Student: The target is a Rieske domain-containing protein from Percomorphaceae.

Target sequence: MASSSGDGEETTEETAEGTAEGGSWSLIGPAAGLSSRRCRLMYSPLGSASDVCLFYVKGEFFAMDARCSHSGGPLCDGDIEEADGVLQVFCPWHDYDFDLRTGKSGTSLQQQVYEVKLEDGDVYVKHASRLSLEPFPTEEKKKKKS

Starting binder: SRRERIRLLEKYLQAVRNKRKRLARLIRMYPEVLRNPNSSREDRIDYAVSIIKLAIELIENIILAIRARRAL

Backbone model:
Amino acid sequence: MASSSGDGEETTEETAEGTAEGGSWSLIGPAAGLSSRRCRLMYSPLGSASDVCLFYVKGEFFAMDARCSHSGGPLCDGDIEEADGVLQVFCPWHDYDFDLRTGKSGTSLQQQVYEVKLEDGDVYVKHASRLSLEPFPTEEKKKKKS
Amino acid sequence: SRRERIRLLEKYLQAVRNKRKRLARLIRMYPEVLRNPNSSREDRIDYAVSIIKLAIELIENIILAIRARRAL
């Protein structure tokens, strides 16, 4: 138990708490640039069903699965509204609403949301896969090859 | 209270503006859904139901706004 704390971080971080790899934190980019658009699509190498919206609304970033849980509508194209202090996106296909912070709906639908953090002016998003503002190369090769 | 009633009125008026905007978009896009040969009958019905539901919600909020204004 008596590890030198000055450089013994590897023993105290087994619980994946403070210095553990953030479990798939992806660097998305500088906040100053990312704040220029209301919504951007972040691509996943797992396929378009795993892509994530990065919303910027009222000075805050939010991350949410890009395809509506109802029928797969593109949430990045949806209207964003505020009511009673709650920010919501409305799917452009069937108008289902999702709270940007929690992913909750006024229905039984739930949209997966993801942690966002800012460090040193850069935006990071925690996701099961890497996320990128550029599409992964899938043009003529739709390969899930190892 | 009177201040709470003013806040309710503002809430309902904002809901009316928002729902009107979203309804207009759905109505504008519906002909494209109807003309799409790949859309199923179920898809077209779901879209129409979404329009009707939103229109009802719009009317409800207009009524709420009128009632809230009268209470001032």

Tutor: All the structures and binding outcomes here are computed predictions, not measurements.

Student: Do arginine in place of the binder's Lys21, threonine in place of Ser39 and aspartate in place of Asn61 hurt or help binding?

Tutor: They are predicted to help, and this mutant becomes the reference. On the first helix, Lys21 forms a salt bridge with the target's Asp79; arginine's broader charged group reaches Glu81 too. Positions 39 and 61 make no lasting target contact, so arginine is the likeliest contributor, though it isn't tested alone.

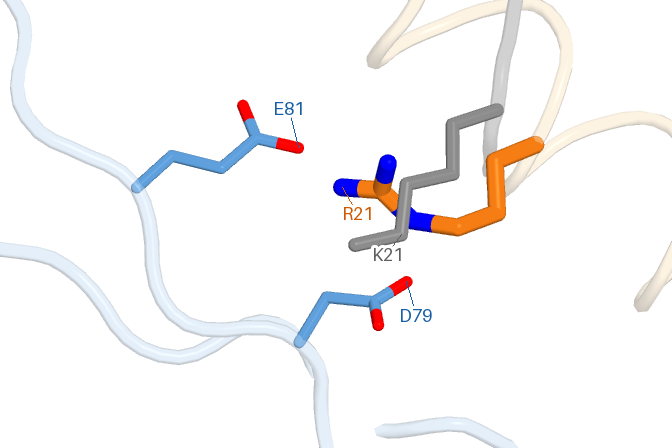
Arginine (orange) in place of Lys21 (gray), with the target's Asp79 and Glu81 (blue). Throughout, dashed lines are the polar contacts of just the one model drawn; the text counts only contacts that most of the models share.

Student: With lysine in place of Asn18 and tyrosine in place of Leu26, is the binder predicted to be stronger or weaker?

Tutor: Much weaker, by prediction, with no reliable docked arrangement. In the reference's first helix, Asn18 rests against the target's Glu81, while Leu26 grazes Pro92, Trp93 and Asp95. Tyrosine may be too bulky there, but either change could be responsible.

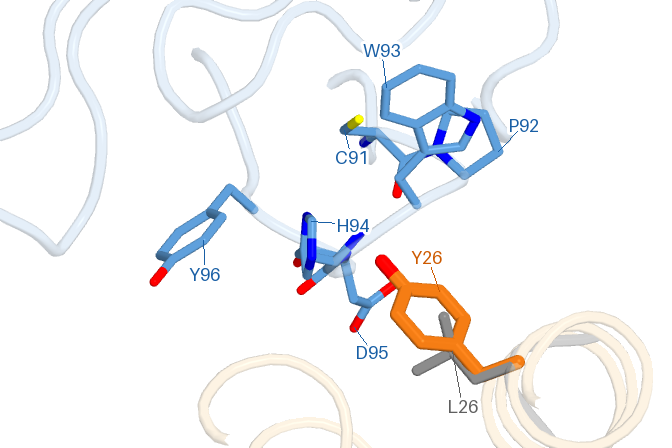
Tyrosine in place of Leu26, overlaid on the reference pose near target residues Pro92, Trp93 and Asp95.

Student: Do glutamine in place of Asn18, arginine in place of Asn38 and asparagine in place of Asp43 improve recognition?

Tutor: No, predicted recognition worsens, and the binder's placement becomes uncertain. Asp43, on the second helix, hydrogen-bonds to the target's Ser71, and neutral asparagine may accept that bond less well. Glutamine lengthens the side chain beside the target's Glu81, while loop position 38 has no contact to lose. Their effects can't be separated.

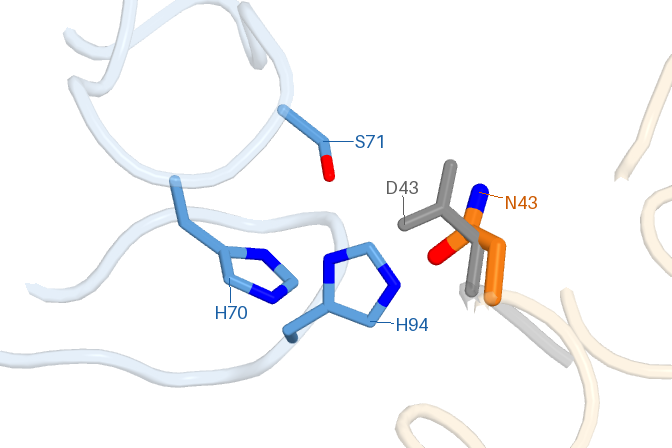
Asparagine in place of Asp43, overlaid on the reference pose near the target's His70, Ser71 and His94.

Student: Where does the mutant with lysine in place of Arg22 stand relative to the reference?

Tutor: Far behind in predicted binding, without a dependable pose. Arg22, on the first helix, lies against the target's Asp79, Glu81, Phe90 and Asp95, forming salt bridges with Glu81 and Asp95. Lysine keeps the charge, so arginine's flat guanidinium group probably matters for spanning those carboxylates.

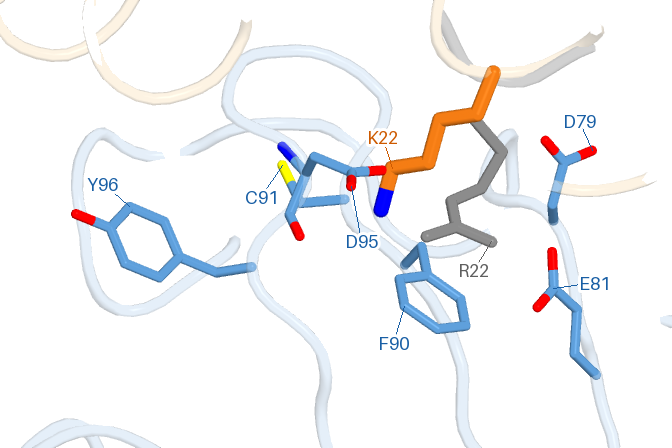
Lysine in place of Arg22, overlaid on the reference pose near the target's Asp79, Glu81, Phe90 and Asp95.

Student: Is binding gained or reduced with tyrosine in place of Lys11 and asparagine in place of Arg22?

Tutor: Predicted binding is sharply reduced, and no convincing complex emerges. Both first-helix positions lose their charge: Lys11 pairs with the target's Asp84, and Arg22 with Glu81 and Asp95. Given the lysine result, losing Arg22 may be explanation enough.

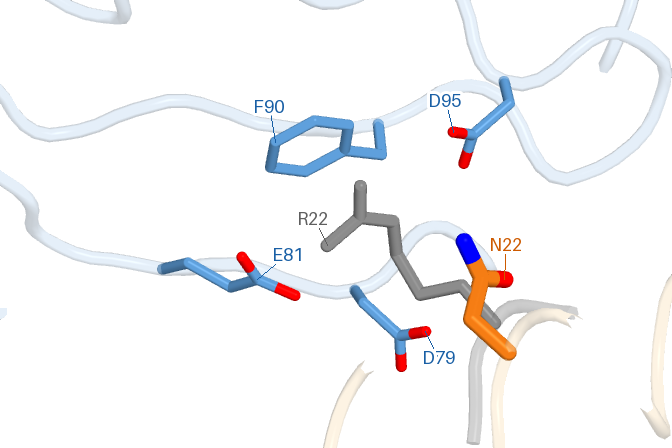
Asparagine in place of Arg22, overlaid on the reference pose near the target's Asp79, Glu81, Phe90 and Asp95.

Student: Which is predicted to bind more tightly, the reference or the mutant with phenylalanine in place of Met29?

Tutor: The predictions favor the mutant, and it becomes the reference. Met29, on the first helix, has no persistent contact, whereas phenylalanine nestles against the target's Pro74, Asp77, Pro92 and Trp93. Prolines and tryptophan make good partners for an aromatic ring. The binder's Arg25 also gains a hydrogen bond to Asp77's backbone and contact with Asp79, and Leu26 settles against Pro92, although Lys11 loses its salt bridge.

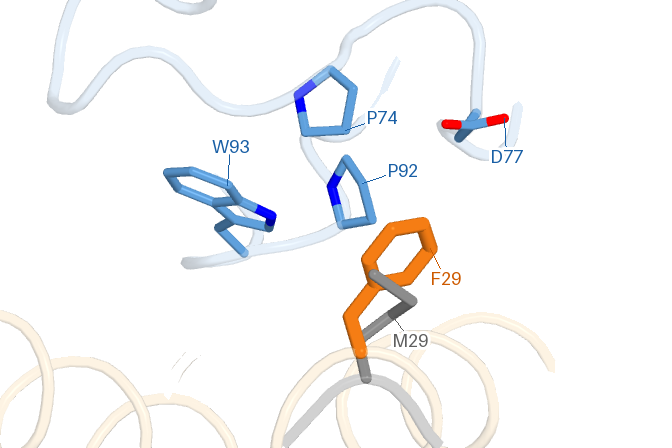
Phenylalanine in place of Met29, with the old binder overlaid on the new pose near the target's Pro74, Asp77, Pro92 and Trp93.

Student: Do leucine in place of Phe29 and phenylalanine in place of Tyr47 hurt or help?

Tutor: They hurt predicted binding. Leucine only brushes the target's Pro92, apparently too small to cover the ring's patch. On the second helix, position 47 still meets the target's Trp93 but loses its hydrogen bond to Pro92's backbone and its contact with His94. The binder's Arg21, Arg25 and Val33 also lose packing, though Lys11's salt bridge returns. Both changes may contribute.

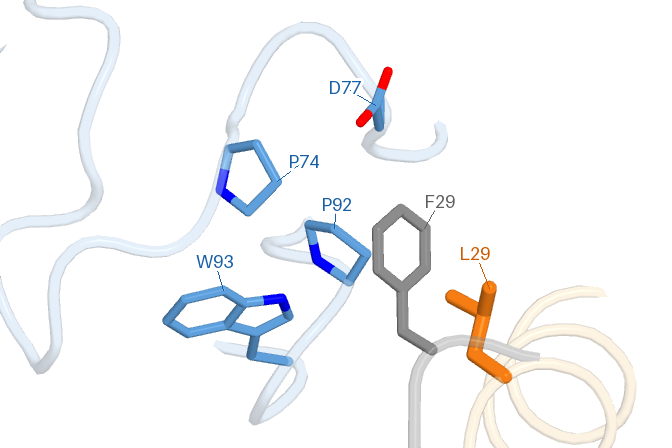
Leucine in place of Phe29, with the target's Pro74, Asp77, Pro92 and Trp93.

Student: Would tyrosine in place of Asn18 be expected to make a stronger or weaker binder?

Tutor: A far weaker one in the predictions, with no trustworthy pose. Small, polar Asn18 sits against the target's Glu81, and a large ring may crowd that spot. Lysine and glutamine, also longer, appeared in losing mutants too, though alongside other changes.

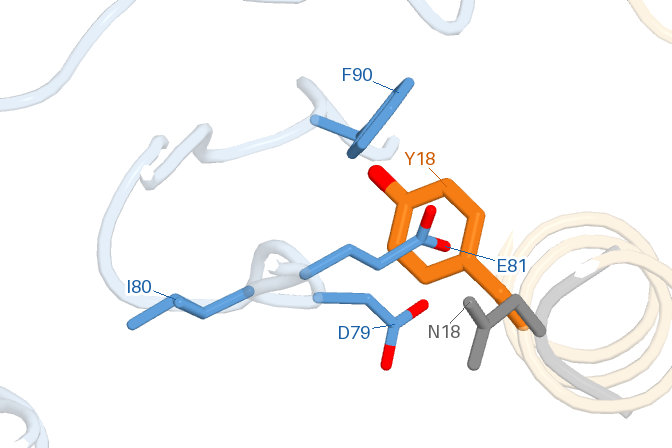
Tyrosine in place of Asn18, overlaid on the reference pose near the target's Asp79, Ile80, Glu81 and Phe90.

Student: Do leucine in place of Phe29 and glutamine in place of Leu54 improve recognition?

Tutor: No, modelled recognition is far worse, and the docking is unreliable. The ring facing the target's Pro92 and Trp93 is gone again. Leu54, on the second helix, only skims the target's Asp95; a polar replacement might unsettle the binder's own packing, but that is conjecture.

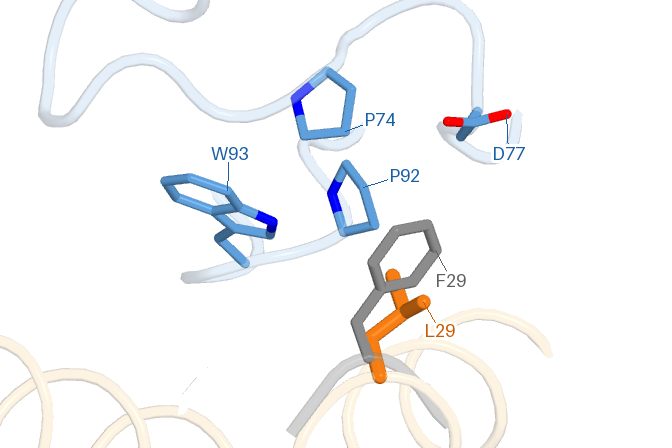
Leucine in place of Phe29, overlaid on the reference pose near the target's Pro74, Asp77, Pro92 and Trp93.

Student: Where do tyrosine in place of Phe29 and arginine in place of Tyr30 put the binder?

Tutor: Ahead in predicted binding, so both are carried forward. Tyr29 keeps a ring against the target's Asp77, Pro92 and Trp93, giving up Pro74 but hydrogen-bonding to Asp77. The binder's Asp46 gains a hydrogen bond to the target's His70, while Tyr47 loses contact with Trp93. Position 30 stays off the interface, yet neither change can claim sole credit.

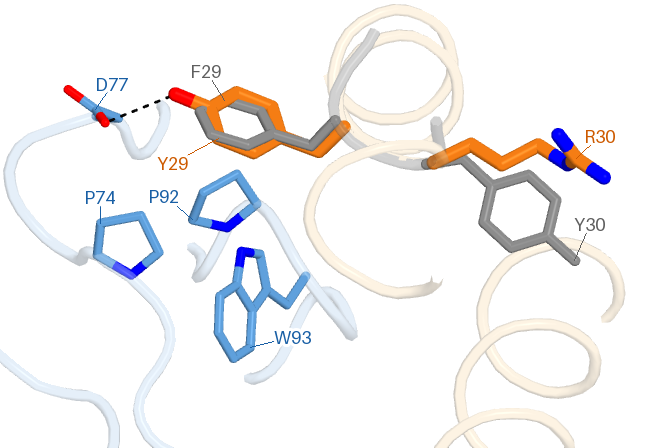
Tyrosine in place of Phe29 and arginine in place of Tyr30, with the target's Pro74, Asp77, Pro92 and Trp93.

Student: Is binding gained or reduced with tyrosine in place of Arg25 and glycine in place of Asp43?

Tutor: Greatly reduced, by prediction, leaving no credible pose. Arg25, on the first helix, lies along the target's Asp79 and Pro92, pairing with Asp79's charge as tyrosine cannot. Glycine has no side chain to hydrogen-bond to the target's Ser71 and may loosen the second helix. Either loss could matter.

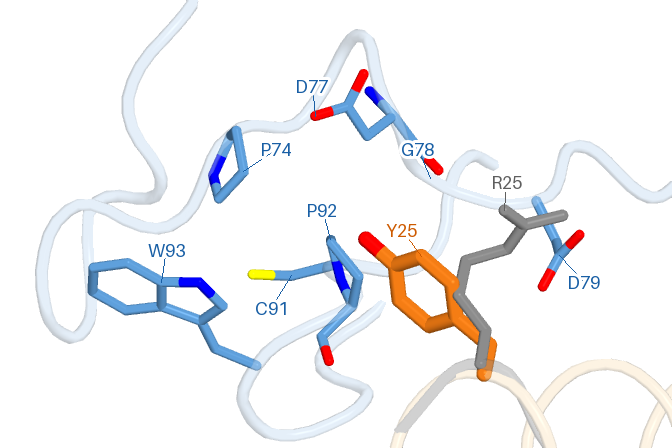
Tyrosine in place of Arg25, overlaid on the reference pose near the target's Asp77, Asp79 and Pro92.

Student: Which is expected to bind more tightly, the reference or the mutant with histidine in place of Glu32?

Tutor: Neither; their predicted binding is about equal, and the reference stays. Glu32, late in the first helix, leans on the target's Trp93, which histidine scarcely reaches. That contact seems to contribute little.

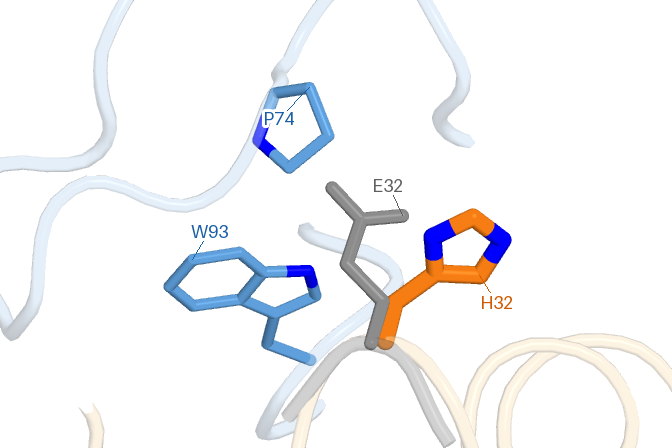
Histidine in place of Glu32, with the target's Pro74 and Trp93.

Student: Do phenylalanine in place of Tyr29 and alanine in place of Glu42 hurt or help?

Tutor: They help predicted binding, making this the reference. Phe29 gives up the hydrogen bond to the target's Asp77 and regains Pro74, suggesting the ring matters more than the hydroxyl. Position 42, on the second helix, makes no lasting contact. Removing its negative charge might suit this acidic target, but the changes aren't tested separately.

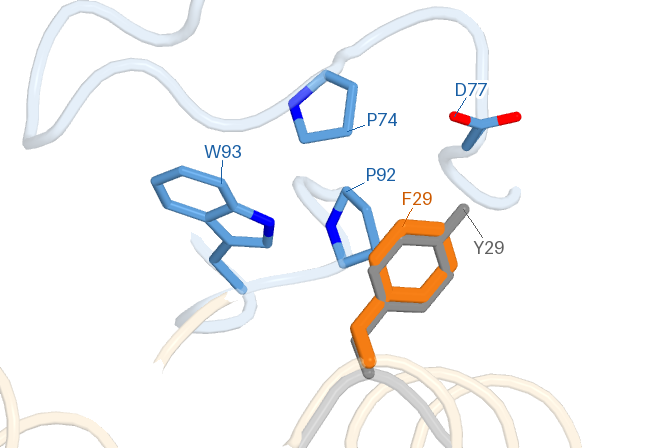
Phenylalanine in place of Tyr29, with the target's Pro74, Asp77, Pro92 and Trp93.

Student: With glycine in place of Arg35 and arginine in place of Ile56, is the binder predicted to be stronger or weaker?

Tutor: Neither; predicted binding is comparable, so the reference stands. These positions, one on each helix, don't engage the target before or after, which probably explains the tolerance.

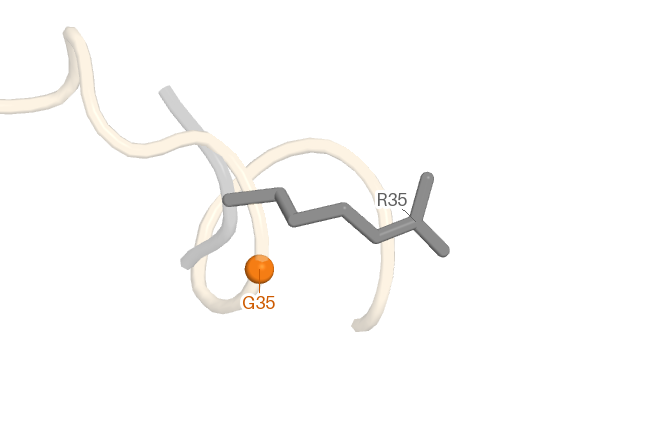
Glycine in place of Arg35, with no target residue near enough to draw.

Student: Do valine in place of Arg25 and leucine in place of Asp46 improve recognition?

Tutor: No, predicted recognition falls steeply, and the pose is in doubt. Valine can offer neither Arg25's salt bridge to the target's Asp79 nor a side-chain hydrogen bond to Asp77's backbone. Asp46, on the second helix, only grazes the target's His70 and His94, so Arg25 is the likelier loss, though unproven.

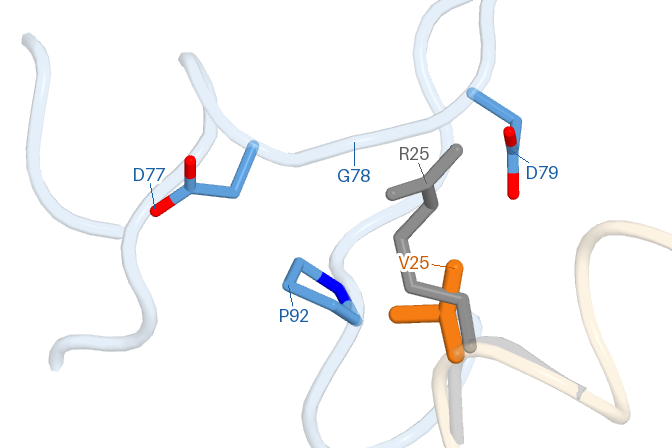
Valine in place of Arg25, overlaid on the reference pose near the target's Asp77, Asp79 and Pro92.

Student: Where does the mutant with phenylalanine in place of Arg22, arginine in place of Leu26 and arginine in place of Glu32 stand?

Tutor: Far behind in predicted binding, with no settled placement. Phenylalanine cannot form Arg22's salt bridges. The new arginines replace side chains resting on the target's Pro92 and Asp95 (Leu26) and Trp93 (Glu32), and their added charge evidently doesn't compensate.

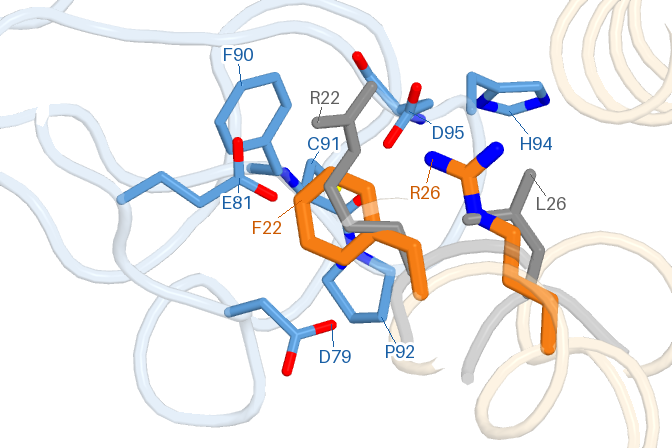
Phenylalanine in place of Arg22 and arginine in place of Leu26, overlaid on the reference pose near the target's Glu81, Phe90, Pro92 and Asp95.

Student: Is binding gained or reduced with glutamate in place of Arg22, tyrosine in place of Leu26 and histidine in place of Tyr47?

Tutor: Heavily reduced in the predictions, without a reliable complex. Glutamate would face the target's acidic Asp79, Glu81 and Asp95, probably repelling them. Tyr26 adds bulk near the target's Pro92, while Tyr47 has only glancing contacts with Trp93 and His94 to lose. The blame can't be apportioned.

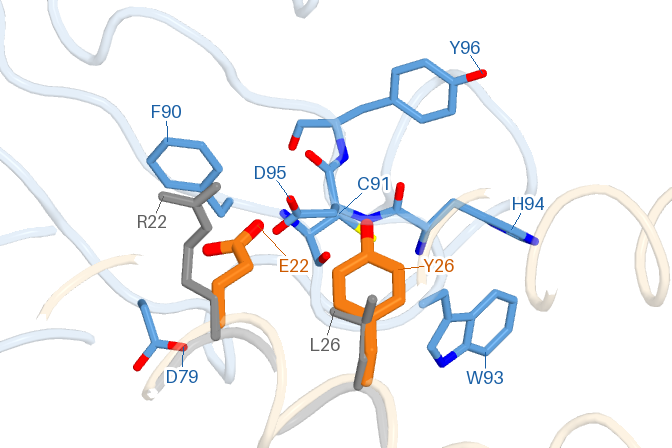
Glutamate in place of Arg22 and tyrosine in place of Leu26, overlaid on the reference pose near the target's Asp79, Phe90, Trp93 and Asp95.

Student: Which is predicted to bind more tightly, the reference or the mutant with isoleucine in place of Glu32, methionine in place of Val33 and histidine in place of Leu54?

Tutor: The reference, by a wide predicted margin; the mutant's pose is uncertain. Glu32 and Val33, on the first helix, both touch the target's Trp93, and Leu54 skims Asp95. Methionine might crowd Trp93, or histidine disturb the binder's packing, but the contacts don't identify a cause.

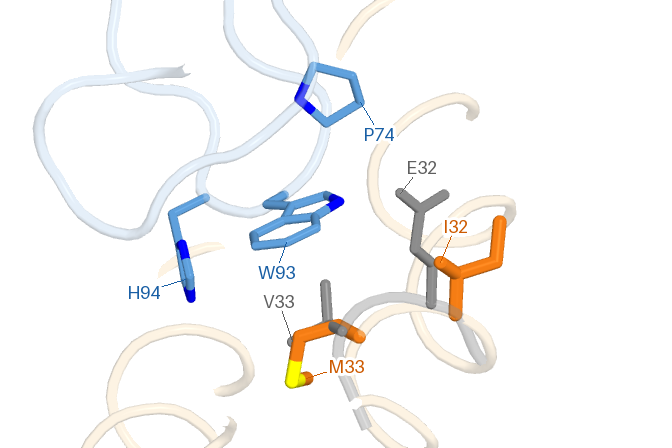
Methionine in place of Val33 and isoleucine in place of Glu32, overlaid on the reference pose near the target's Pro74, Trp93 and His94.

Student: Does methionine in place of Arg22 hurt or help?

Tutor: It hurts predicted binding badly, leaving no dependable pose. Methionine is long and flexible but cannot form salt bridges with the target's Glu81 and Asp95. Together with the lysine result, this suggests the site needs both arginine's charge and its shape.

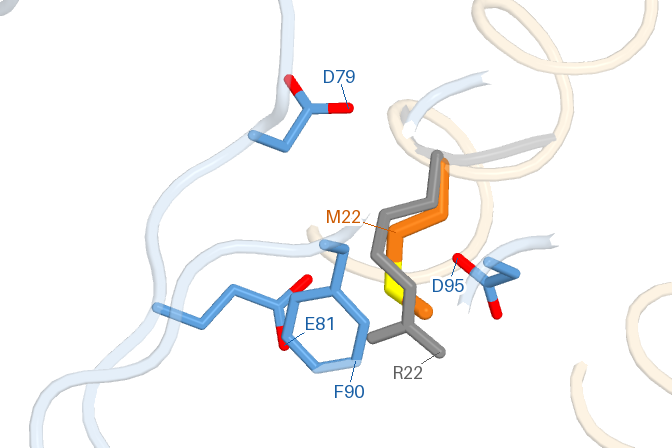
Methionine in place of Arg22, overlaid on the reference pose near the target's Asp79, Glu81, Phe90 and Asp95.

Student: Which design comes out best overall?

Tutor: The one carrying Arg21, Phe29, Arg30, Thr39, Ala42 and Asp61. It is predicted to bind far better than the starting binder, and its modelled interface is confident.

Its sequence is: SRRERIRLLEKYLQAVRNKRRRLARLIRFRPEVLRNPNTSRADRIDYAVSIIKLAIELIEDIILAIRARRAL

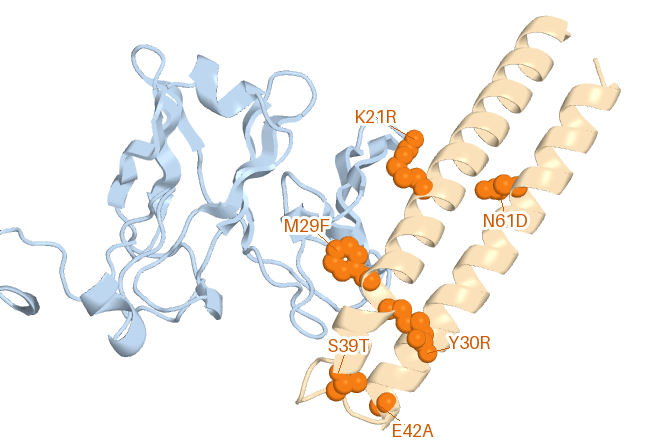
The final complex, with the target pale blue, the binder pale orange and side chains that differ from the start as orange spheres.

Student: What does this target want from a binder?

Tutor: The predictions favor arginines along the first helix, facing the target's acidic residues. Arg22 has the strongest support, bridging Glu81 and Asp95 beside Phe90. Arg25 holds Asp79 and Asp77's backbone, and Arg21 rests against Asp79.

They also favor an aromatic ring at binder position 29, against the target's Pro74, Asp77, Pro92 and Trp93, with compact, nonpolar Leu26 and Val33 alongside. On the second helix, polar Asp43 and Ser50 supply hydrogen bonds to the target's Ser71 and His94.

Avoid replacing Arg22, even with lysine, or putting a large ring at position 18, where small, polar asparagine suits. Mutants that lose Arg25 or Asp43, put leucine at 29, enlarge Leu26 or make Leu54 polar also fare worse in the predictions, though always with other changes present. Histidine at 32, and the changes at 35 and 56, appear tolerated.